# Nanobody substitutions against a helical face of a Haloferacales HPr protein

The surface this nanobody covers is a mostly helical face of an HPr family phosphocarrier protein from Haloferacales, with smaller contributions from loops and a strand. It presents a mixture of nonpolar, acidic and basic side chains.

Target sequence: MERVVTVVPEDGLHARPAAKFVETAGEYEARVTVEPVDESRPAVAADSMLAVTGLGIKGGNSVKLVADGDDAEAVLDALEAVLTETVDESQ

Starting nanobody: QVQLVESGGGLVQAGGSLRLSCAASGITEPLFLMAWYRQDPGKQRALVARIFESGNIKYDDSVKGRFTISRDNAKNTVHLQMNSLKPEDTAVYYCNAWSLEYSADYWGQGTQVTVSS

This is the structural model for those sequences.
């Protein structure tokens, strides 16, 4: 199951937005990968903080999420919500 | 600068227990993610258990039910309670932590765990 999401937080997949993304991906049983739509980097495990922050994704960039597992739709919904959430979640 | 210091490794008989500890210094906020990895000779480090600041936990399947990870956010300390140890648990165990304060991860020096049959 695939989903393309445009990242809203200005810092993209860095710092606290990346932390929330990785933590959310780790709450589900489905295997999730994330990759930039422009193919600048290969797909990486969505629950790896090192891999996700290494992608260099910024706000306004688009990513492709691929989920495989029984809860694939649920995890993609949750991750899309994280990626499109405004920066109002300090603390 | 952030330093991770591991302790609690050693030699133990099969069926025994060990408690690994890792204390972080040089940081003022809780670490976002703390983890234990193991390394077998000639292999890459493999995740054993990890715990987020939020308390979310994941275990490798081979240790589930036997190992318990916990953390003390006030002291930036993570623990791995290793029960029902088997000879195949023998490895060097590394503490790993991610700091959002410094946007970086850190590793300890490693601690040897040896389980004799």
């Amino acid at each position: 199951m695939e989903r393309v999401v445009t990242v809203v937080p200005e810092d993209g997949l860095h710092a606290r937005p990346a932390a929330k993304f990785v933590e959310t991906a780790g709450e589900y049983e489905a295997r999730v990968t994330v990759e930039p739509v422009d193919e600048s980097r290969p797909a990486v495990a969505a629950d790896s903080m090192l891999a996700v922050t290494g992608l260099g994704i910024k706000g306004g960039n688009s990513v492709k999420l691929v989920a495989d597992g029984d809860d694939a739709e649920a995890v993609l919904d949750a991750l899309e919500a994280v990626l499109t959430e405004t920066v109002d979640e300090s603390q | 600068q952030v330093q991770l210091v591991e302790s609690g490794g050693g030699l133990v008989q099969a069926g025994g227990s060990l408690r690994l500890s890792c204390a972080a210094s040089g940081i003022t906020e809780p670490l976002f993610l703390m983890a234990w990895y193991r390394q077998d000779p000639g292999k890459q480090r493999a995740l054993v258990a990890r715990i987020f600041e939020s308390g979310n936990i994941k275990y490798d399947d081979s240790v589930k039910g036997r190992f318990t990870i916990s953390r003390d956010n006030a002291k930036n300390t993570v623990h791995l309670q290793m029960n029902s140890l088997k000879p195949e648990d023998t490895a060097v165990y590394y503490c790993n932590a991610w700091s959002l304060e410094y946007s970086a991860d850190y590793w300890g020096q490693g601690t040897q765990v040896t389980v004799s049959s």

All structures and outcomes here are computed predictions, and none has been measured at the bench. Each variant is made from the working design, the best one so far, and compared with it. At first this is the starting nanobody, which cannot be placed on the target with confidence, so its contacts are unknown. Substitutions are always in the binder.

## Glutamine in place of Phe52 and glutamate in place of Leu100

Phe52 lies in CDR2 and Leu100 in CDR3, the second and third binding loops, and neither has an established partner. What this pair of substitutions does is reduce predicted binding. The variant has no reliable placement either. Losing nonpolar surface may be the cost, but the two effects cannot be separated.

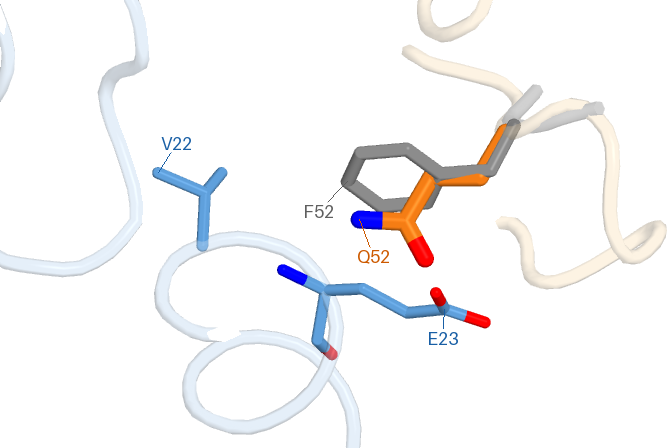
Glutamine in place of Phe52 near target Val22 and Glu23, with the old side chain gray, the new one orange and target residues blue. Only one of the repeated predictions is pictured each time, with dashes for its possible hydrogen bonds; the text goes by what most predictions agree on, which may be fewer bonds.

## Tryptophan in place of Phe32

This substitution enlarges an aromatic side chain in CDR1 whose contacts are unknown. The variant's predicted affinity sinks below that of the working design. Its position on the target is uncertain, so no contact explains the loss.

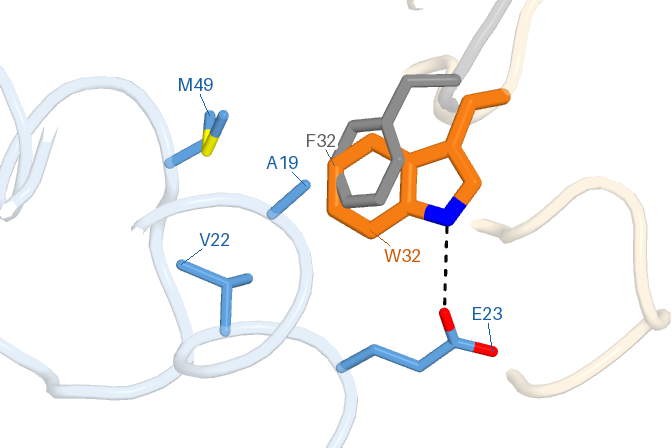
Tryptophan in place of Phe32, with target Ala19, Val22, Glu23 and Met49.

## Arginine in place of Asn56

A short, neutral CDR2 residue with no assigned partner becomes long and positively charged. Grafting arginine onto the working design loosens its modelled grip. No dependable pose emerges to show whether length or charge is responsible.

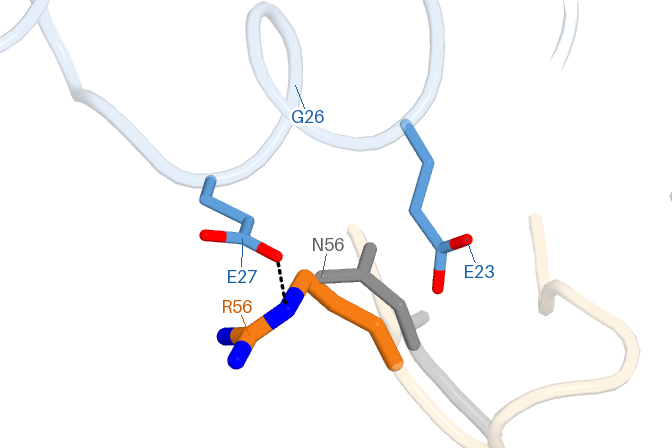
Arginine in place of Asn56, with target Glu23, Gly26 and Glu27.

## Arginine in place of Phe52

The CDR2 ring, its contacts undetermined, gives way to a flexible, basic side chain. Compared with the working design, arginine here produces looser predicted binding. The placement is unresolved, though the result suggests that positive charge does not make up for the ring.

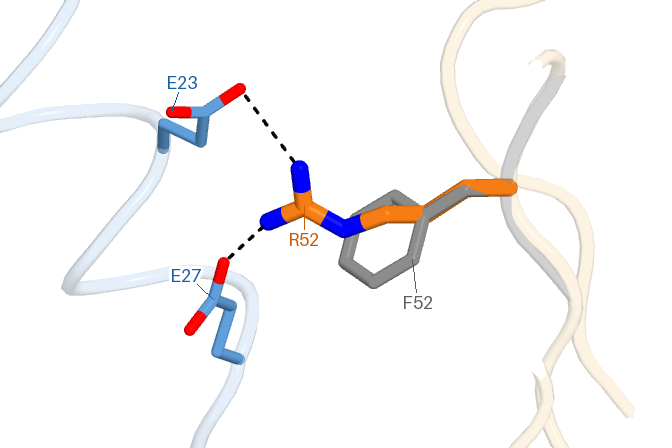
Arginine in place of Phe52 near target Glu23 and Glu27, with the old binder superimposed on the new pose.

## Phenylalanine in place of Leu33 and tyrosine in place of Ser54

These substitutions add rings to CDR1 and CDR2, at positions with no known partners. The predicted outcome is a loss of affinity. Either ring could be too bulky, but there is no trustworthy structure to confirm this.

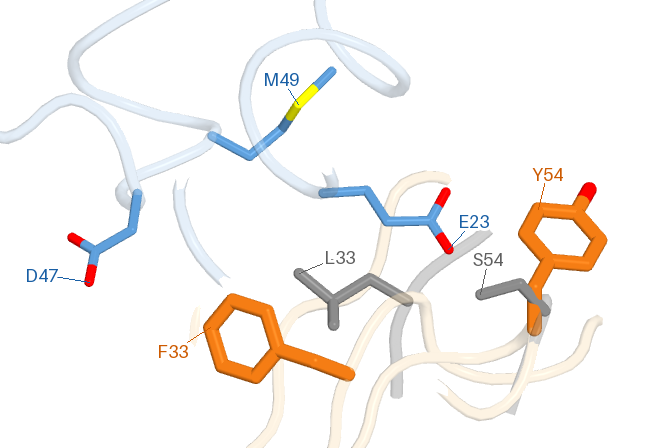
Phenylalanine in place of Leu33 and tyrosine in place of Ser54, with target Glu23, Asp47 and Met49.

## Methionine in place of Trp98

A broad, rigid CDR3 side chain of uncertain role becomes slender and flexible. Placed in the working design, methionine is predicted to be unfavorable to binding. The contacts remain undefined, but nonpolar character alone appears insufficient here.

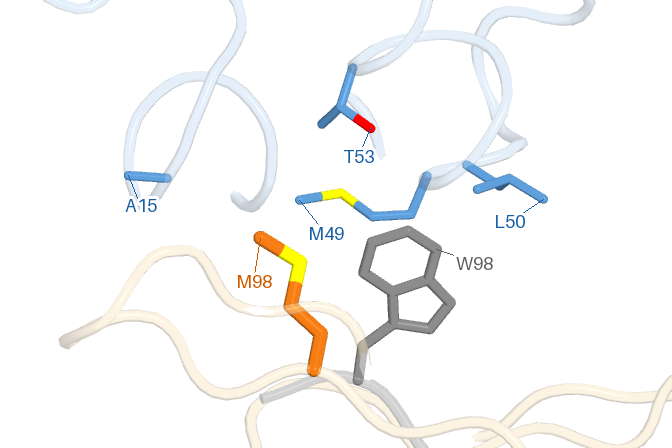
Methionine in place of Trp98, with target Ala15, Met49, Leu50 and Thr53.

## Histidine in place of Phe52

Histidine offers a smaller, more polar ring than Phe52, whose partners are unassigned. Its effect is to reduce computed binding. Although the pose is again unreliable, a reasonable inference is that this position needs hydrophobic character, which aromaticity does not guarantee.

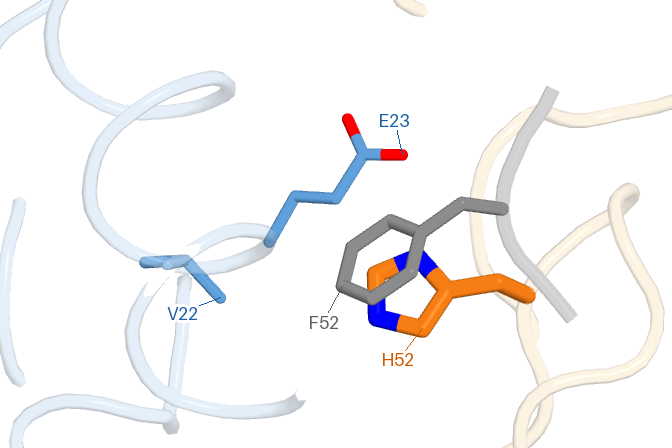
Histidine in place of Phe52, with target Val22 and Glu23.

## Alanine in place of both Phe32 and Phe52

Two rings with unmapped contacts are cut back to methyl groups. This variant's expected affinity falls below that of the working design. It has no settled pose, and the loss suggests only that at least one ring helps with packing or loop shape.

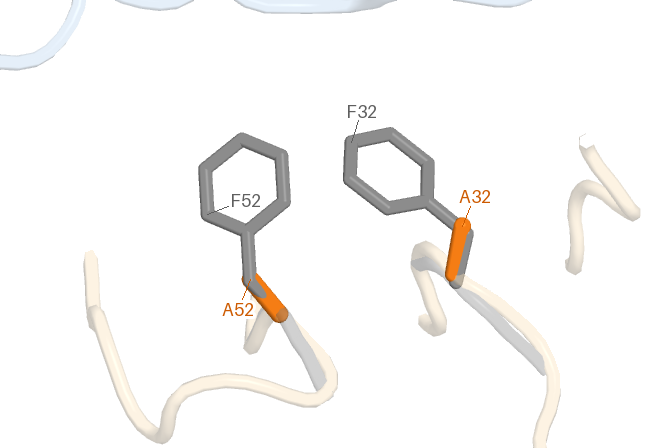
Alanine in place of Phe32 and Phe52, with the old binder superimposed on the new pose and no target residue near enough to draw.

## Glutamine in place of Leu100

The branched CDR3 hydrocarbon, with no defined partner, becomes a neutral amide. Putting glutamine into the working design weakens its predicted hold. The contacts cannot be read, but position 100 may prefer a nonpolar side chain even to an uncharged polar one.

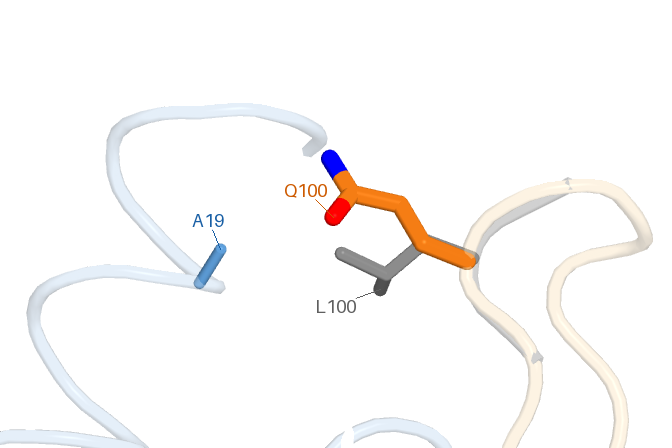
Glutamine in place of Leu100 near target Ala19, with the old binder superimposed on the new pose.

## Glycine in place of Ser54 and lysine in place of Leu100

CDR2 loses a hydroxyl and CDR3 gains a positive charge, at positions whose contacts are unknown. Relative to the working design, the pair produces looser modelled binding. The pose stays uncertain. Lysine fits the pattern of polar replacements at position 100, although the flexibility of glycine could also contribute.

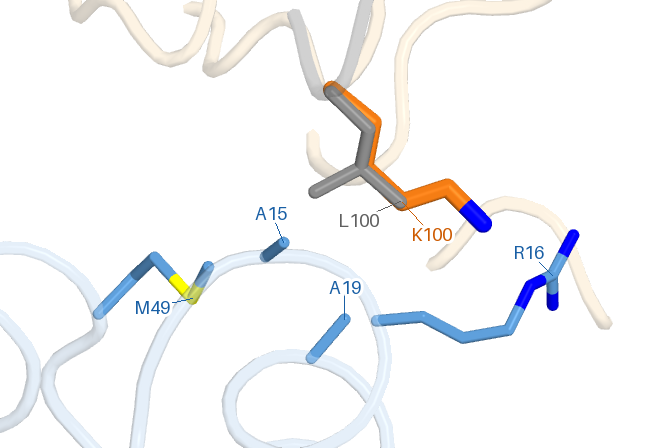
Lysine in place of Leu100, with target Ala15, Arg16, Ala19 and Met49.

## Tyrosine in place of Phe32

This substitution adds a hydroxyl to the CDR1 ring, whose surroundings are undetermined. The prediction is a loss of affinity. Burying a hydroxyl without a partner can be costly, but the placement is too doubtful to establish that here.

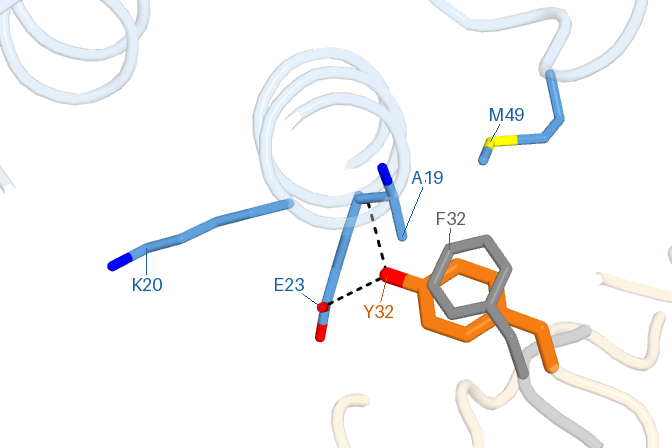
Tyrosine in place of Phe32, with target Ala19, Lys20, Glu23 and Met49.

## Proline in place of Leu100

Proline shortens the reach of this CDR3 position, which has no assigned contacts, and restricts its backbone. In the working design, the substitution appears unfavorable to predicted binding. No firm pose results, leaving lost packing and an altered loop shape both plausible.

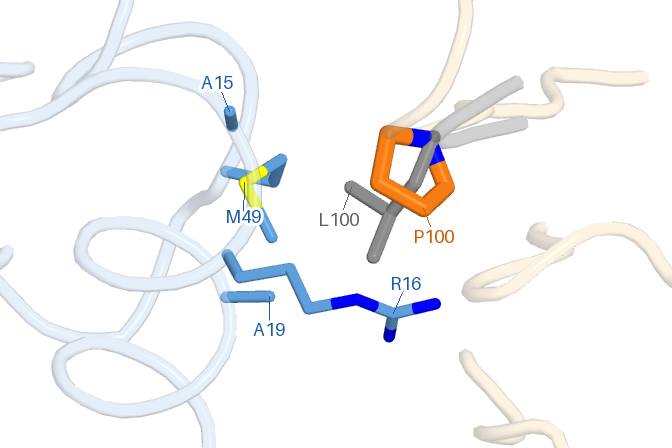
Proline in place of Leu100, with target Ala15, Arg16, Ala19 and Met49.

## Tyrosine in place of Trp98

The fused rings of this CDR3 residue, their partners unknown, become a single ring bearing a hydroxyl. What tyrosine does is boost predicted binding, and this variant becomes the working design.

The nanobody can now be placed, with its Tyr98 resting against target Met49. Aromatic rings often pack well against methionine. Since methionine at binder position 98 is unfavorable, the site may suit a flat ring that is more compact than tryptophan.

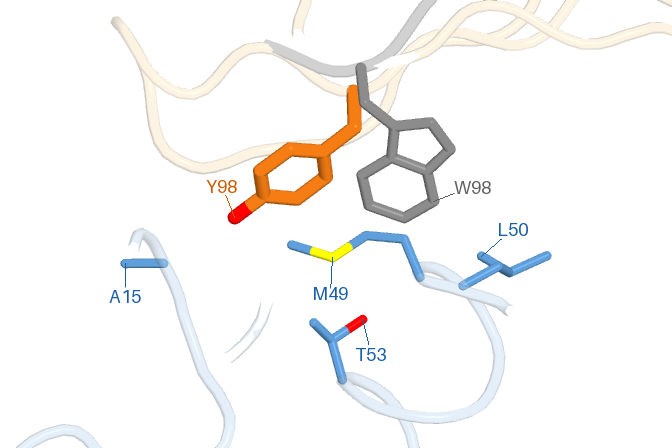
Tyrosine in place of Trp98, with target Ala15, Met49, Leu50 and Thr53.

## Phenylalanine in place of Asp105

In the working design, Asp105 of CDR3 only grazes target Leu50. The phenylalanine variant's predicted affinity rises far above that of the working design, and the substitution is carried forward.

Phe105 lies against both Met49 and Leu50 of the target. The likely explanation is that a carboxylate, which prefers water, gives way to a ring that can cover these neighboring hydrophobic side chains.

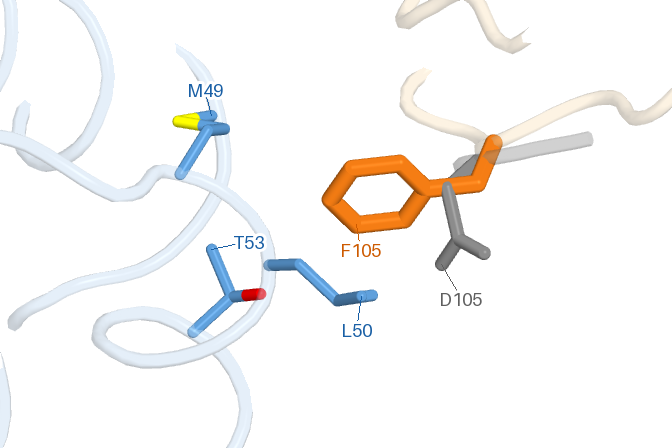
Phenylalanine in place of Asp105, with target Met49, Leu50 and Thr53.

## Leucine in place of Asn56 and glutamate in place of Ser103

Asn56 of CDR2 forms a hydrogen bond to the backbone of target Gly26, while Ser103 of CDR3 brushes target Ala15. Grafting both substitutions onto the working design improves its modelled grip, and both are kept.

Leu56 trades the hydrogen bond for packing against target Gly26 and Glu27. Glu103 makes fuller contact with target Ala15, with no salt bridge evident. Closer packing at either position could explain the gain, so neither substitution can be credited alone.

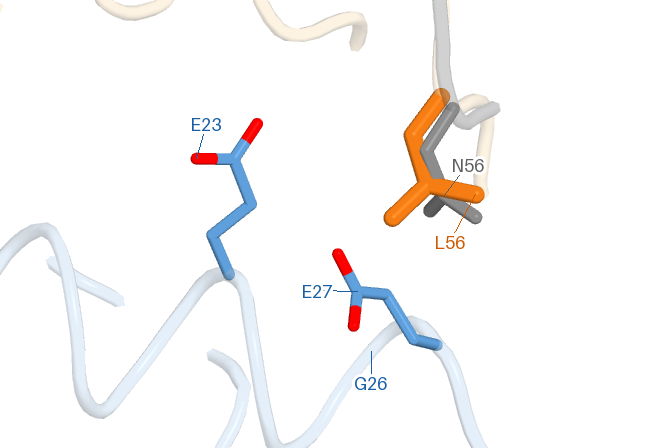
Leucine in place of Asn56, with target Glu23, Gly26 and Glu27.

## Tryptophan in place of Phe32 and isoleucine in place of Leu100

Binder Phe32 sits against target Ala19, Glu23 and Met49, and binder Leu100 against target Ala15, Arg16 and Ala19. Compared with the working design, the pair produces roughly equivalent predicted binding, and neither substitution is adopted.

Trp32 still meets target Ala19 and Met49, reaches Val22 and forms a hydrogen bond to Glu23. Ile100 retains target Arg16 and Ala19 but loses Ala15. The changes may offset each other, or each may matter little. Tryptophan alone is unfavorable in the starting nanobody, so its new contacts should not be taken as a benefit.

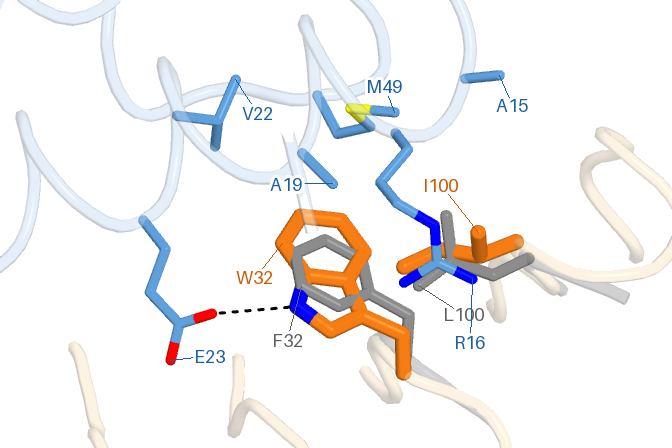
Tryptophan in place of Phe32 and isoleucine in place of Leu100, with target Ala15, Arg16, Ala19, Val22, Glu23 and Met49.

## Tryptophan in place of Phe105

This substitution enlarges the CDR3 ring that covers target Met49 and Leu50. The predicted outcome is a large loss of affinity, and phenylalanine stays.

Trp105 touches the same target residues, so the contacts do not explain the drop. One possibility is that the larger ring fits awkwardly and disturbs the packing around it.

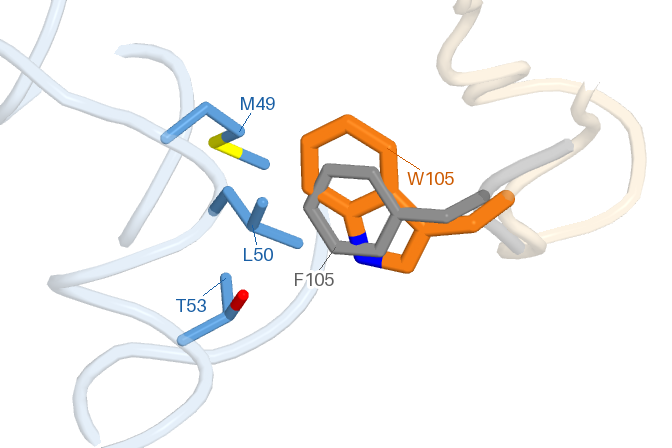
Tryptophan in place of Phe105, with target Met49, Leu50 and Thr53.

## The design with Leu56, Tyr98, Glu103 and Phe105

The best design overall carries leucine in place of Asn56, tyrosine in place of Trp98, glutamate in place of Ser103 and phenylalanine in place of Asp105. Its predicted binding is far better than that of the starting nanobody, and its interface is modelled with moderate confidence.

Final sequence: QVQLVESGGGLVQAGGSLRLSCAASGITEPLFLMAWYRQDPGKQRALVARIFESGLIKYDDSVKGRFTISRDNAKNTVHLQMNSLKPEDTAVYYCNAYSLEYEAFYWGQGTQVTVSS

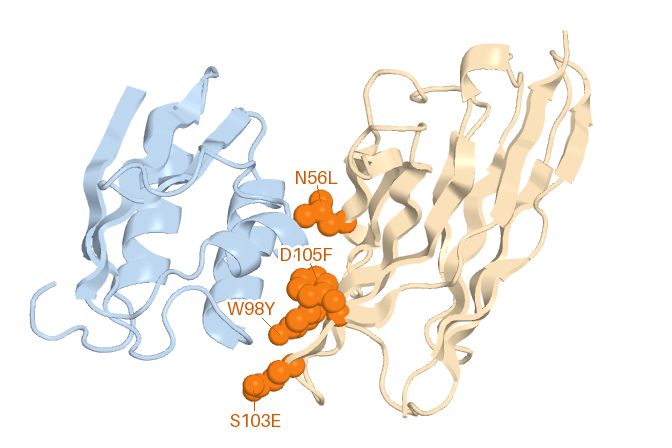
The whole final complex, with the target pale blue, the binder pale orange and side chains that differ from the start as orange spheres.

## What this target wants from a binder

The predictions favor well-fitted hydrophobic cover over target Met49 and Leu50. Single aromatic rings at binder positions 98 and 105, tyrosine and phenylalanine respectively, have the clearest support, since each gives a gain as a lone substitution. Binder Phe32 and Leu33 also meet the target methionine, while framework Tyr37 and Trp107 meet the target leucine.

Along the neighboring helical surface, the predictions favor keeping binder Phe32 over target Ala19 and Glu23, binder Phe52 over target Val22 and Glu23, and binder Leu100 over target Ala15, Arg16 and Ala19. Binder Leu56 and Glu103 extend the packing and are supported only as a pair.

Polar contacts complete the modelled interface. Binder Arg50 and Lys58 form salt bridges with target Asp47, binder Asp61 forms one with target Arg31, and binder Ser54 makes a hydrogen bond to target Glu23. Keeping these is reasonable, although no variant isolates their contributions.

The predictions disfavor tryptophan at binder position 105 strongly. On evidence from the uncertainly placed starting nanobody, they also disfavor polar or charged residues at 52 and 100, proline at 100, methionine at 98, arginine at 56, and tyrosine or tryptophan at 32. Overall, they favor compact aromatic and aliphatic side chains matched to the target's surface, and give no reason to enlarge those rings to tryptophan.